The surface that the binder covered was an almost entirely helical face of a CsbD-like domain-containing protein from Mortierellaceae. A strip of alanine, valine and isoleucine side chains ran along it, bordered by charged and polar groups. The binder, a 93-residue miniprotein, met this face mainly with its first and third helices.

Target sequence: MSSYMGSAKQFVGQKLGSPDMVASGVAQKNQADNILRDATAKTHAEGHGHNVEGQAQKKVGSLTGDKTMYAKGEVNDAIGNAQRSV

Starting binder sequence: SNKWIKDFKKMKKIVLKTFKSDLKKALKENPGISPDDKVGIKIIAKNIAKNIIKKAKKELPKDLLSDKAYDDLEELMAEKFPAIIRLAILKAN

This is the structural model for those sequences.
């Protein structure tokens, strides 16, 4: 929404010759894009961690016959996949 | 033998499929939900986690996991899903 709003302000400012409106629109779009990029990067990084933890848990669980550890591993793997796919 | 391993591969599919479908439904039912609505996002996360466990108990062998293990899995998902849901809201809005 904020990135979309910023783009709309940028377009209107250029058509109406309003430097303040154009500058405000560009700043809002850049901030929104940075927030989304940072949130995506953080979520993707946490997803890799959940995938690694999940793989280790599945390996130990299968070797020891520990169903609960294996199940946690599959859930962590699924969470990691979901985090990385957003 | 570890014949239960394929049951847990099925559990992973239940988690992923149910999360995707339930999240899509939740966003459709709550159009315009703010990514800063932490209470609303937590409620969505808890409801999805509960539904995933309900389906897992129905679709997997009865003796696969204890009730405590299922409670632990539900808590893990409810704790981790909010961040994913918030990002999905940011991308939808």
């Amino acid at each position: 929404m904020s990135s979309y709003m910023g783009s709309a302000k940028q377009f209107v400012g250029q058509k109406l010759g309003s430097p303040d409106m154009v500058a405000s629109g560009v700043a809002q779009k850049n901030q929104a894009d940075n927030i989304l990029r940072d949130a995506t990067a953080k979520t993707h990084a946490e997803g890799h961690g959940h995938n690694v933890e999940g793989q280790a848990q599945k390996k130990v669980g299968s070797l020891t016959g520990d169903k609960t550890m294996y199940a946690k591993g599959e859930v962590n793997d699924a969470i990691g996949n979901a985090q990385r796919s957003v | 033998s570890n014949k239960w391993i394929k049951d847990f591969k099925k559990m992973k599919k239940i988690v992923l499929k149910t999360f995707k479908s339930d999240l899509k439904k939740a966003l459709k039912e709550n159009p315009g939900i703010s990514p800063d609505d932490k209470v609303g996002i937590k409620i969505i996360a808890k409801n999805i986690a509960k539904n995933i466990i309900k389906k897992a108990k129905k679709e997997l062998p009865k003796d696969l996991l204890s009730d405590k293990a299922y409670d632990d899995l539900e808590e893990l998902m409810a704790e981790k899903f909010p961040a994913i849901i918030r990002l999905a809201i940011l991308k939808a809005n």

All structures, and the direction of every change in binding, were computed predictions that no measurement confirmed. Each round made one swap in the parent sequence, meaning the best design up to that point.

Round 1 tested W4L in helix 1, where the binder's Trp4 lay against target Gly65, Lys67 and Tyr70. The modelled interaction stayed about as strong as before. Leu4 reached only Lys67, and binder Ile5 lost Tyr70, but contacts appeared elsewhere, including a hydrogen bond from the backbone of binder Asp63 to target Lys67. The gains may have offset the losses. Trp4 stayed, since a swap that merely matched the parent sequence was not carried forward.

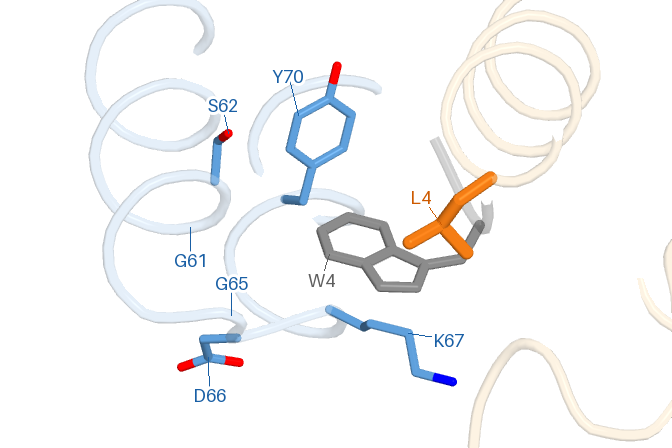
W4L is shown with the old side chain in gray, the new one in orange, and target residues including Gly65, Lys67 and Tyr70 in blue. Throughout, dashed lines are the polar contacts of just the one model drawn; the text goes by what most predictions agree on, which may be fewer bonds.

In round 2, L16V shortened a helix 1 leucine that touched target Ala78. By the model, the variant was about as likely to bind as the parent sequence. Valine still reached Ala78, so the smaller hydrophobic group apparently did the same job.

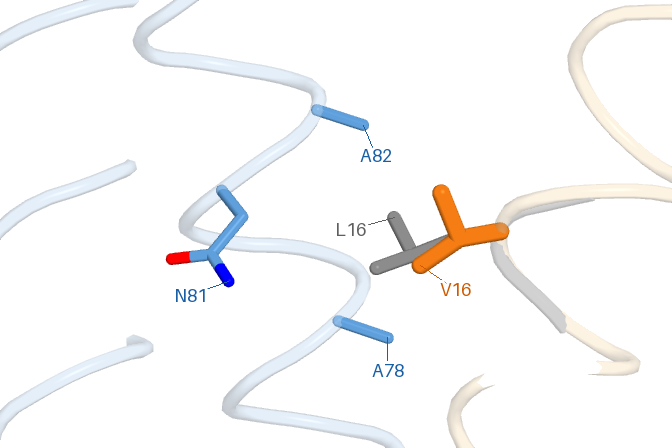
L16V is drawn beside target Ala78, Asn81 and Ala82.

Round 3 made N93L at the binder's C-terminus, where Asn93 had no lasting contact with the target. Predicted binding was essentially unchanged. Leucine found no steady partner either, and a hydrophobic group generally adds little unless it can be buried.

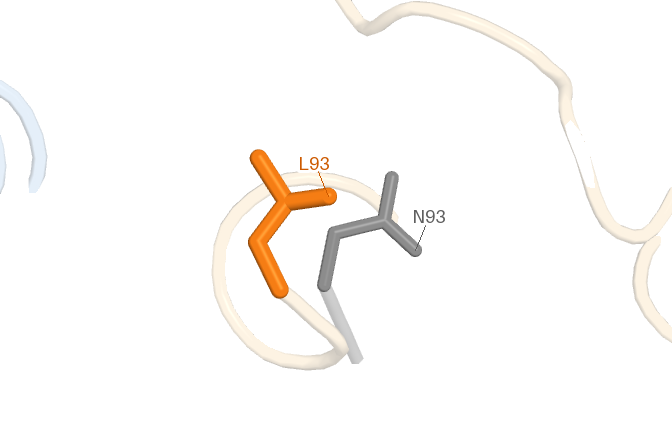
N93L is shown with the old binder laid onto the new pose, and no target residue near enough to draw.

The swap in round 4 was K9N, at a helix 1 lysine that only grazed target Glu74. This design was expected to be neither a stronger nor a weaker binder. Asparagine brushed the same glutamate, which suggested that the lysine's positive charge had contributed little there.

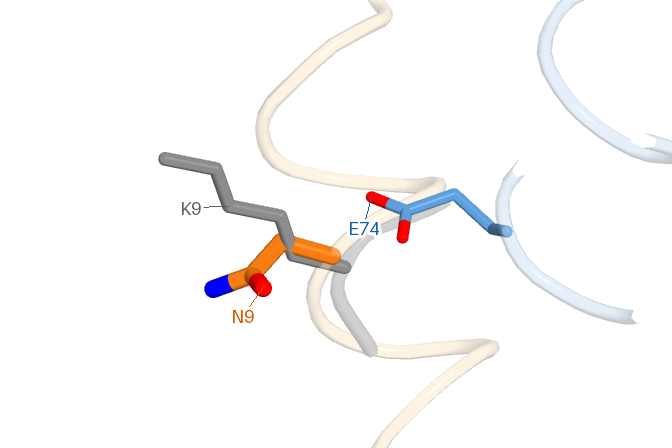
K9N appears with target Glu74.

With I5V, round 5 trimmed one carbon from a helix 1 side chain that rested on target Tyr70. The modelled interaction held level. Val5 kept its place against the aromatic ring, so the extra carbon seemed dispensable.

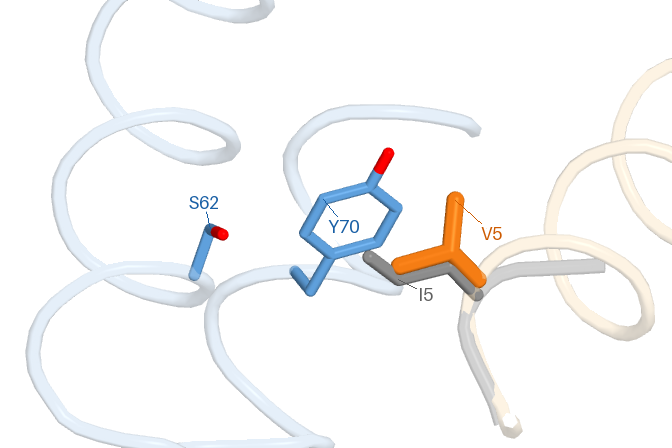
I5V is shown near target Ser62 and Tyr70.

Round 6 introduced K12R. The binder's Lys12, in helix 1, lay against target Glu74, Asp77 and Ala78 and formed a salt bridge with Asp77. Binding was about equally likely, by the model. Arginine touched Glu74 and Ala78 and moved the salt bridge to Glu74, probably trading one ion pair for another of similar worth.

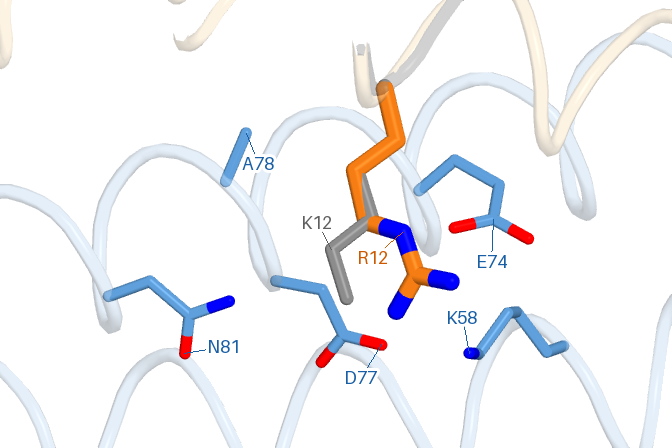
K12R is drawn among target Lys58, Glu74, Asp77, Ala78 and Asn81.

Round 7 tested F8L in helix 1, where the ring of Phe8 sat on target Lys67, Tyr70 and Ala71. The variant was expected to be a far stronger binder, and it became the parent sequence. Leu8 kept the same partners, while binder Ile5 gained target Ser62 and binder Met11 gained target Glu74 and Val75. A plausible reading was that the rigid ring had been too bulky for this spot, and that leucine stayed hydrophobic while letting the rest of the helix settle against the target.

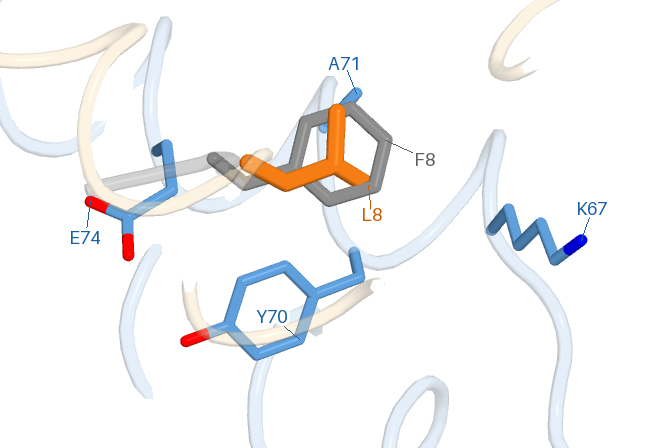
F8L is shown against target Lys67, Tyr70, Ala71 and Glu74.

In round 8, M11L replaced the methionine that now touched target Glu74 and Val75. The modelled interaction got neither stronger nor weaker. Leu11 leaned on target Ala71 instead, and binder Lys12 lost its contact with Glu74. Either hydrophobic residue seemed able to find a place along the strip.

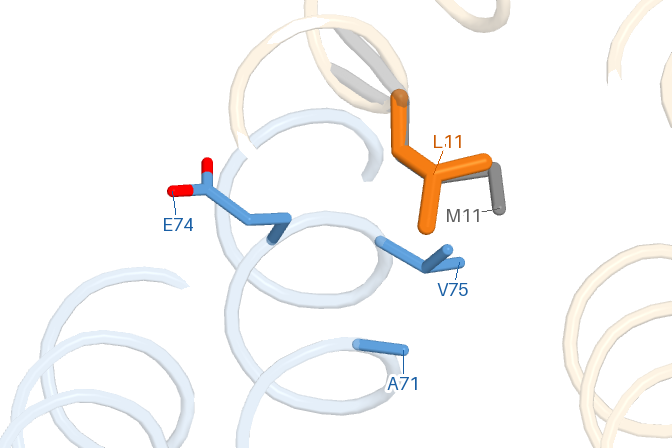
M11L appears beside target Ala71, Glu74 and Val75.

Round 9 moved to helix 3 with L76F, at a leucine that lay on target Val75 and Ile79. The design was about as likely to bind as before, by the model. Phenylalanine kept those partners and also reached target Asn76, but contact between a nonpolar ring and a polar amide may have been worth little.

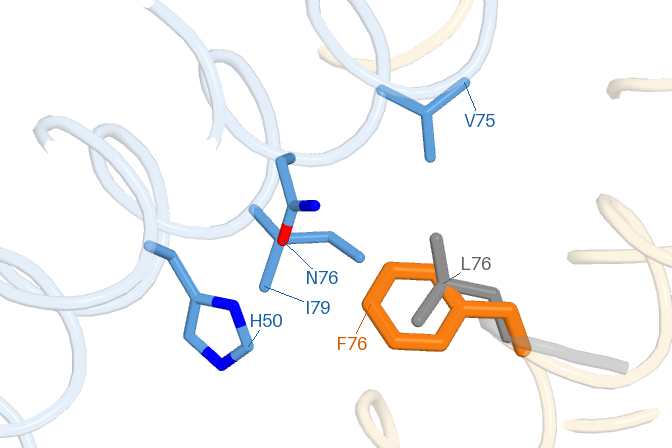
L76F is drawn with target His50, Val75, Asn76 and Ile79.

Round 10 made L16Q. In the current parent sequence, Leu16 touched target Ala78, Asn81 and Ala82. Predicted binding hardly moved. Glutamine stayed on Ala78 and hydrogen-bonded to Asn81, while binder Lys12 came near the like-charged target Lys58. The hydrogen bond perhaps only repaid the hydrophobic contact given up.

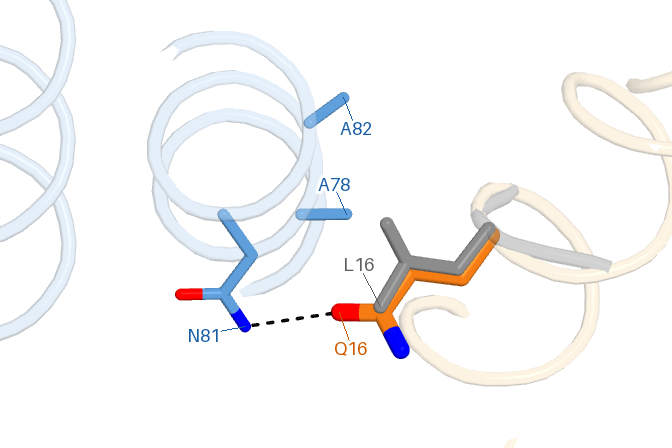
L16Q is shown next to target Ala78, Asn81 and Ala82.

In round 11, V15M lengthened a helix 1 side chain that rested on target Ala78. The modelled interaction got weaker, and valine was retained. Met15 reached target Val75 as well as Ala78, but binder Met11 lost Glu74 and Val75, and binder Lys12 lost Glu74. The longer side chain probably crowded its neighbours off the target, gaining contact at their expense.

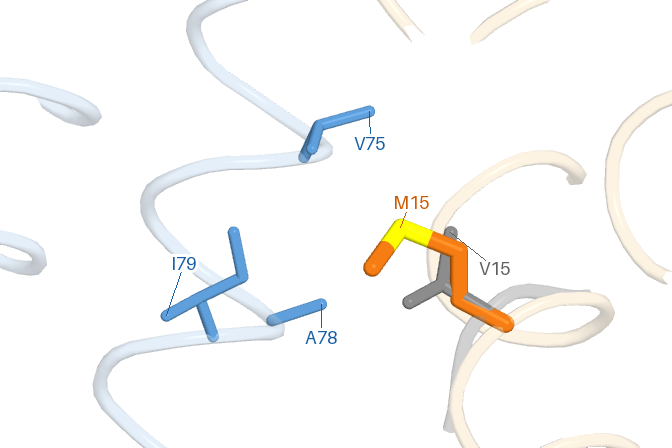
V15M is drawn against target Val75, Ala78 and Ile79.

Round 12 tested I84P in helix 3, where Ile84 contacted target Ala82, Gln83 and Val86. By the model, this variant was more likely to bind, so the swap joined F8L in the parent sequence. Pro84 sat against target Thr43 and Gln83. Binder Met77 gained target Ile79, and the backbone of binder Lys80 formed a hydrogen bond to Gln83.

Proline lacks a backbone amide hydrogen and usually disturbs a helix, but here its compact ring, or a small bend, may have seated helix 3 more closely. Binder Met11 and Lys12 lost the same contacts as in round 11, so those losses alone could not account for the earlier outcome.

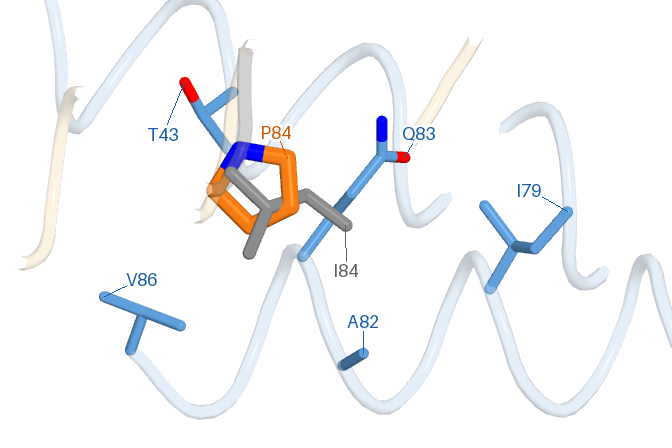
I84P appears among target Thr43, Ile79, Ala82, Gln83 and Val86.

Round 13 made K80N, one helical turn away, where Lys80 lay on target His50 and Ile79 and bonded through its backbone to Gln83. The modelled interaction got stronger, and this swap was also carried forward. Asn80 preserved those contacts and added a hydrogen bond to His50. Elsewhere, binder Asp72 formed a salt bridge with target Lys72, and binder Lys12 approached target Lys58. A short neutral amide plausibly suited the histidine better than a long, flexible cation, although the new salt bridge may have contributed too.

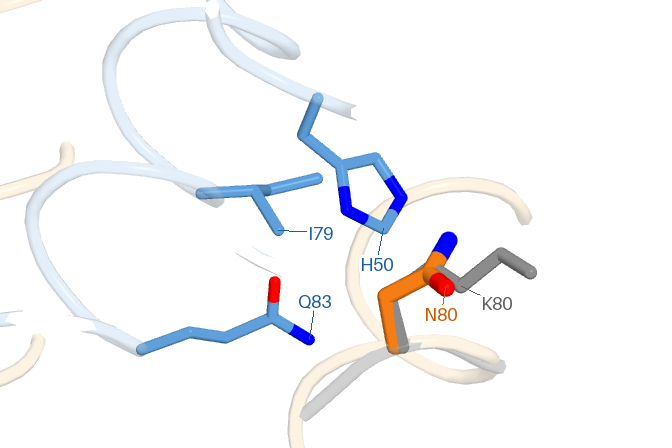
K80N is shown with target His50, Ile79 and Gln83.

In round 14, A83Q enlarged a helix 3 alanine that only skimmed target Thr43, Glu46 and Gln83. The result was expected to bind about as well as the parent sequence. The new glutamine lay against target Lys42 and Thr43 and hydrogen-bonded to Thr43, and binder Leu76 picked up target Val75. However, binder Asn80 lost its backbone bond to target Gln83, while binder Pro84 and Lys91 came away from target Thr43 and Leu36, respectively. The new contacts seemed to replace old ones of similar value.

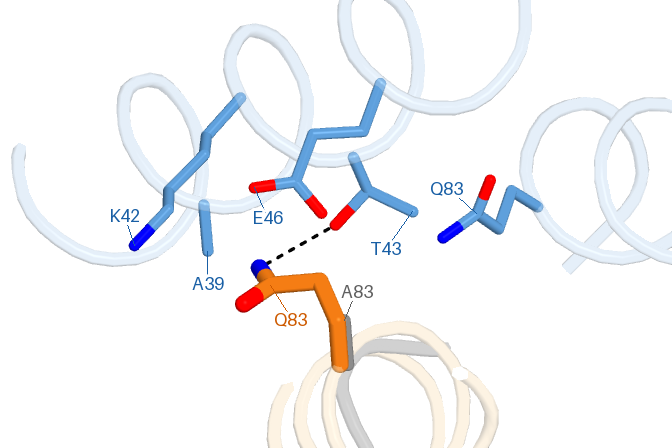
A83Q is drawn near target Ala39, Lys42, Thr43, Glu46 and Gln83.

Round 15 introduced K12G. The binder's Lys12 touched target Ala78 and paired with Asp77, while lying close to Lys58. The model rated binding about equally likely. Glycine made only glancing contact with target Glu74 and Ala78, and binder Lys9 settled on Glu74. Some contacts elsewhere disappeared, including the salt bridge from binder Asp72. Relief of the repulsion from Lys58 may have compensated in part, but the contacts did not fully explain the tolerance.

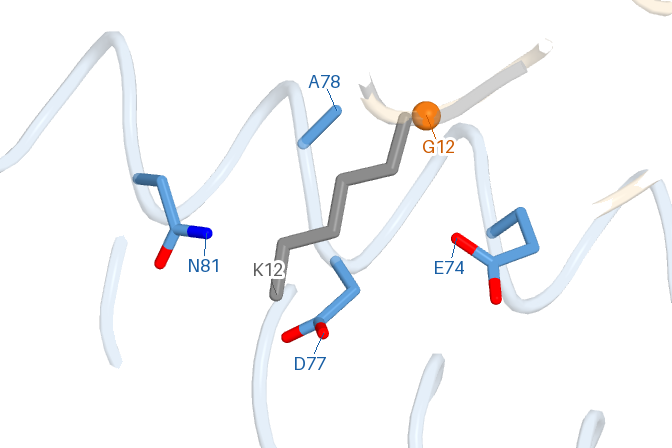
K12G appears beside target Glu74, Asp77, Ala78 and Asn81.

With L76N, round 16 put a polar group in place of the binder leucine that rested on target Ile79. The modelled interaction was much the same. The new asparagine hydrogen-bonded to the target's own Asn76, while binder Ala69 lost target Thr68 and binder Asp72 lost its salt bridge. Together with L76F, this suggested a position at the border of the hydrophobic strip, where either kind of side chain could find a partner.

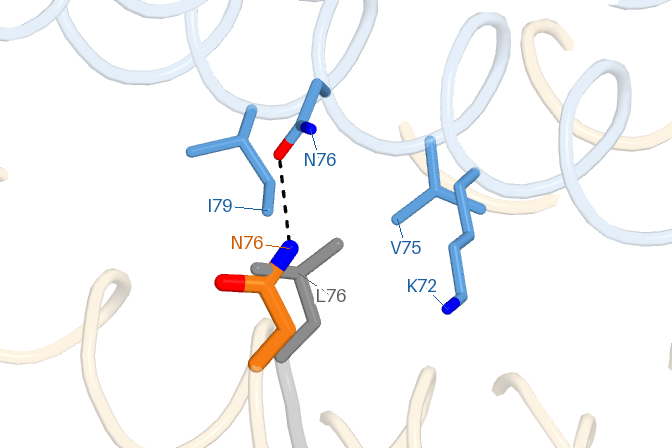
L76N is shown with target Lys72, Val75, Asn76 and Ile79.

Round 17 tested L16Q in the updated parent sequence, where Leu16 still touched target Ala78, Asn81 and Ala82. The variant was no more or less likely to bind, by the model. Glutamine lay against Ala78 and Asn81 and hydrogen-bonded to the latter, but left Ala82. As in round 10, the exchange appeared even, and leucine stayed.

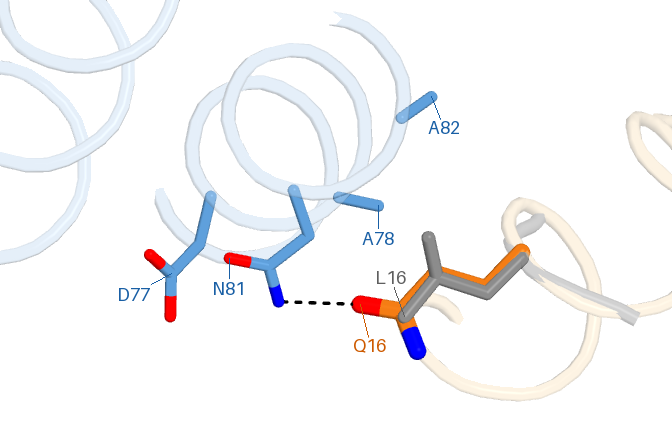
L16Q is drawn among target Asp77, Ala78, Asn81 and Ala82.

The best design overall was F8L+K80N+I84P, which was expected to be a far stronger binder than the starting sequence.

Final binder sequence: SNKWIKDLKKMKKIVLKTFKSDLKKALKENPGISPDDKVGIKIIAKNIAKNIIKKAKKELPKDLLSDKAYDDLEELMAENFPAPIRLAILKAN

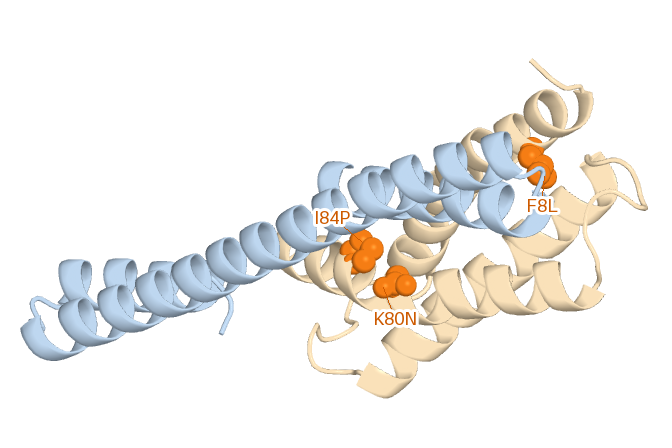
The whole final complex is shown with the target in pale blue, the binder in pale orange, and the side chains that differ from the start as orange spheres.

Taken together, the predictions favored a binder that covered the target's strip of Ala71, Val75, Ala78, Ile79 and Ala82 with closely fitted hydrophobic groups. On binder helix 1, that meant leucine over phenylalanine at position 8, the largest predicted gain, and valine over methionine at position 15. On helix 3, they favored asparagine at position 80, hydrogen-bonded to target His50, and a compact proline at position 84 against target Thr43 and Gln83. Binder Phe19, Leu65, Leu73, Met77, Leu87 and Lys91 also carried the modelled interface, although they were never varied.

The model was tolerant of the swaps tried at binder positions 4, 5, 9, 11, 12, 16, 76, 83 and 93, where even a new hydrogen bond or a relocated salt bridge brought no clear advantage. What the predictions argued against was extra bulk at positions 8 and 15, where a larger side chain seemed to keep its neighbours from reaching the target.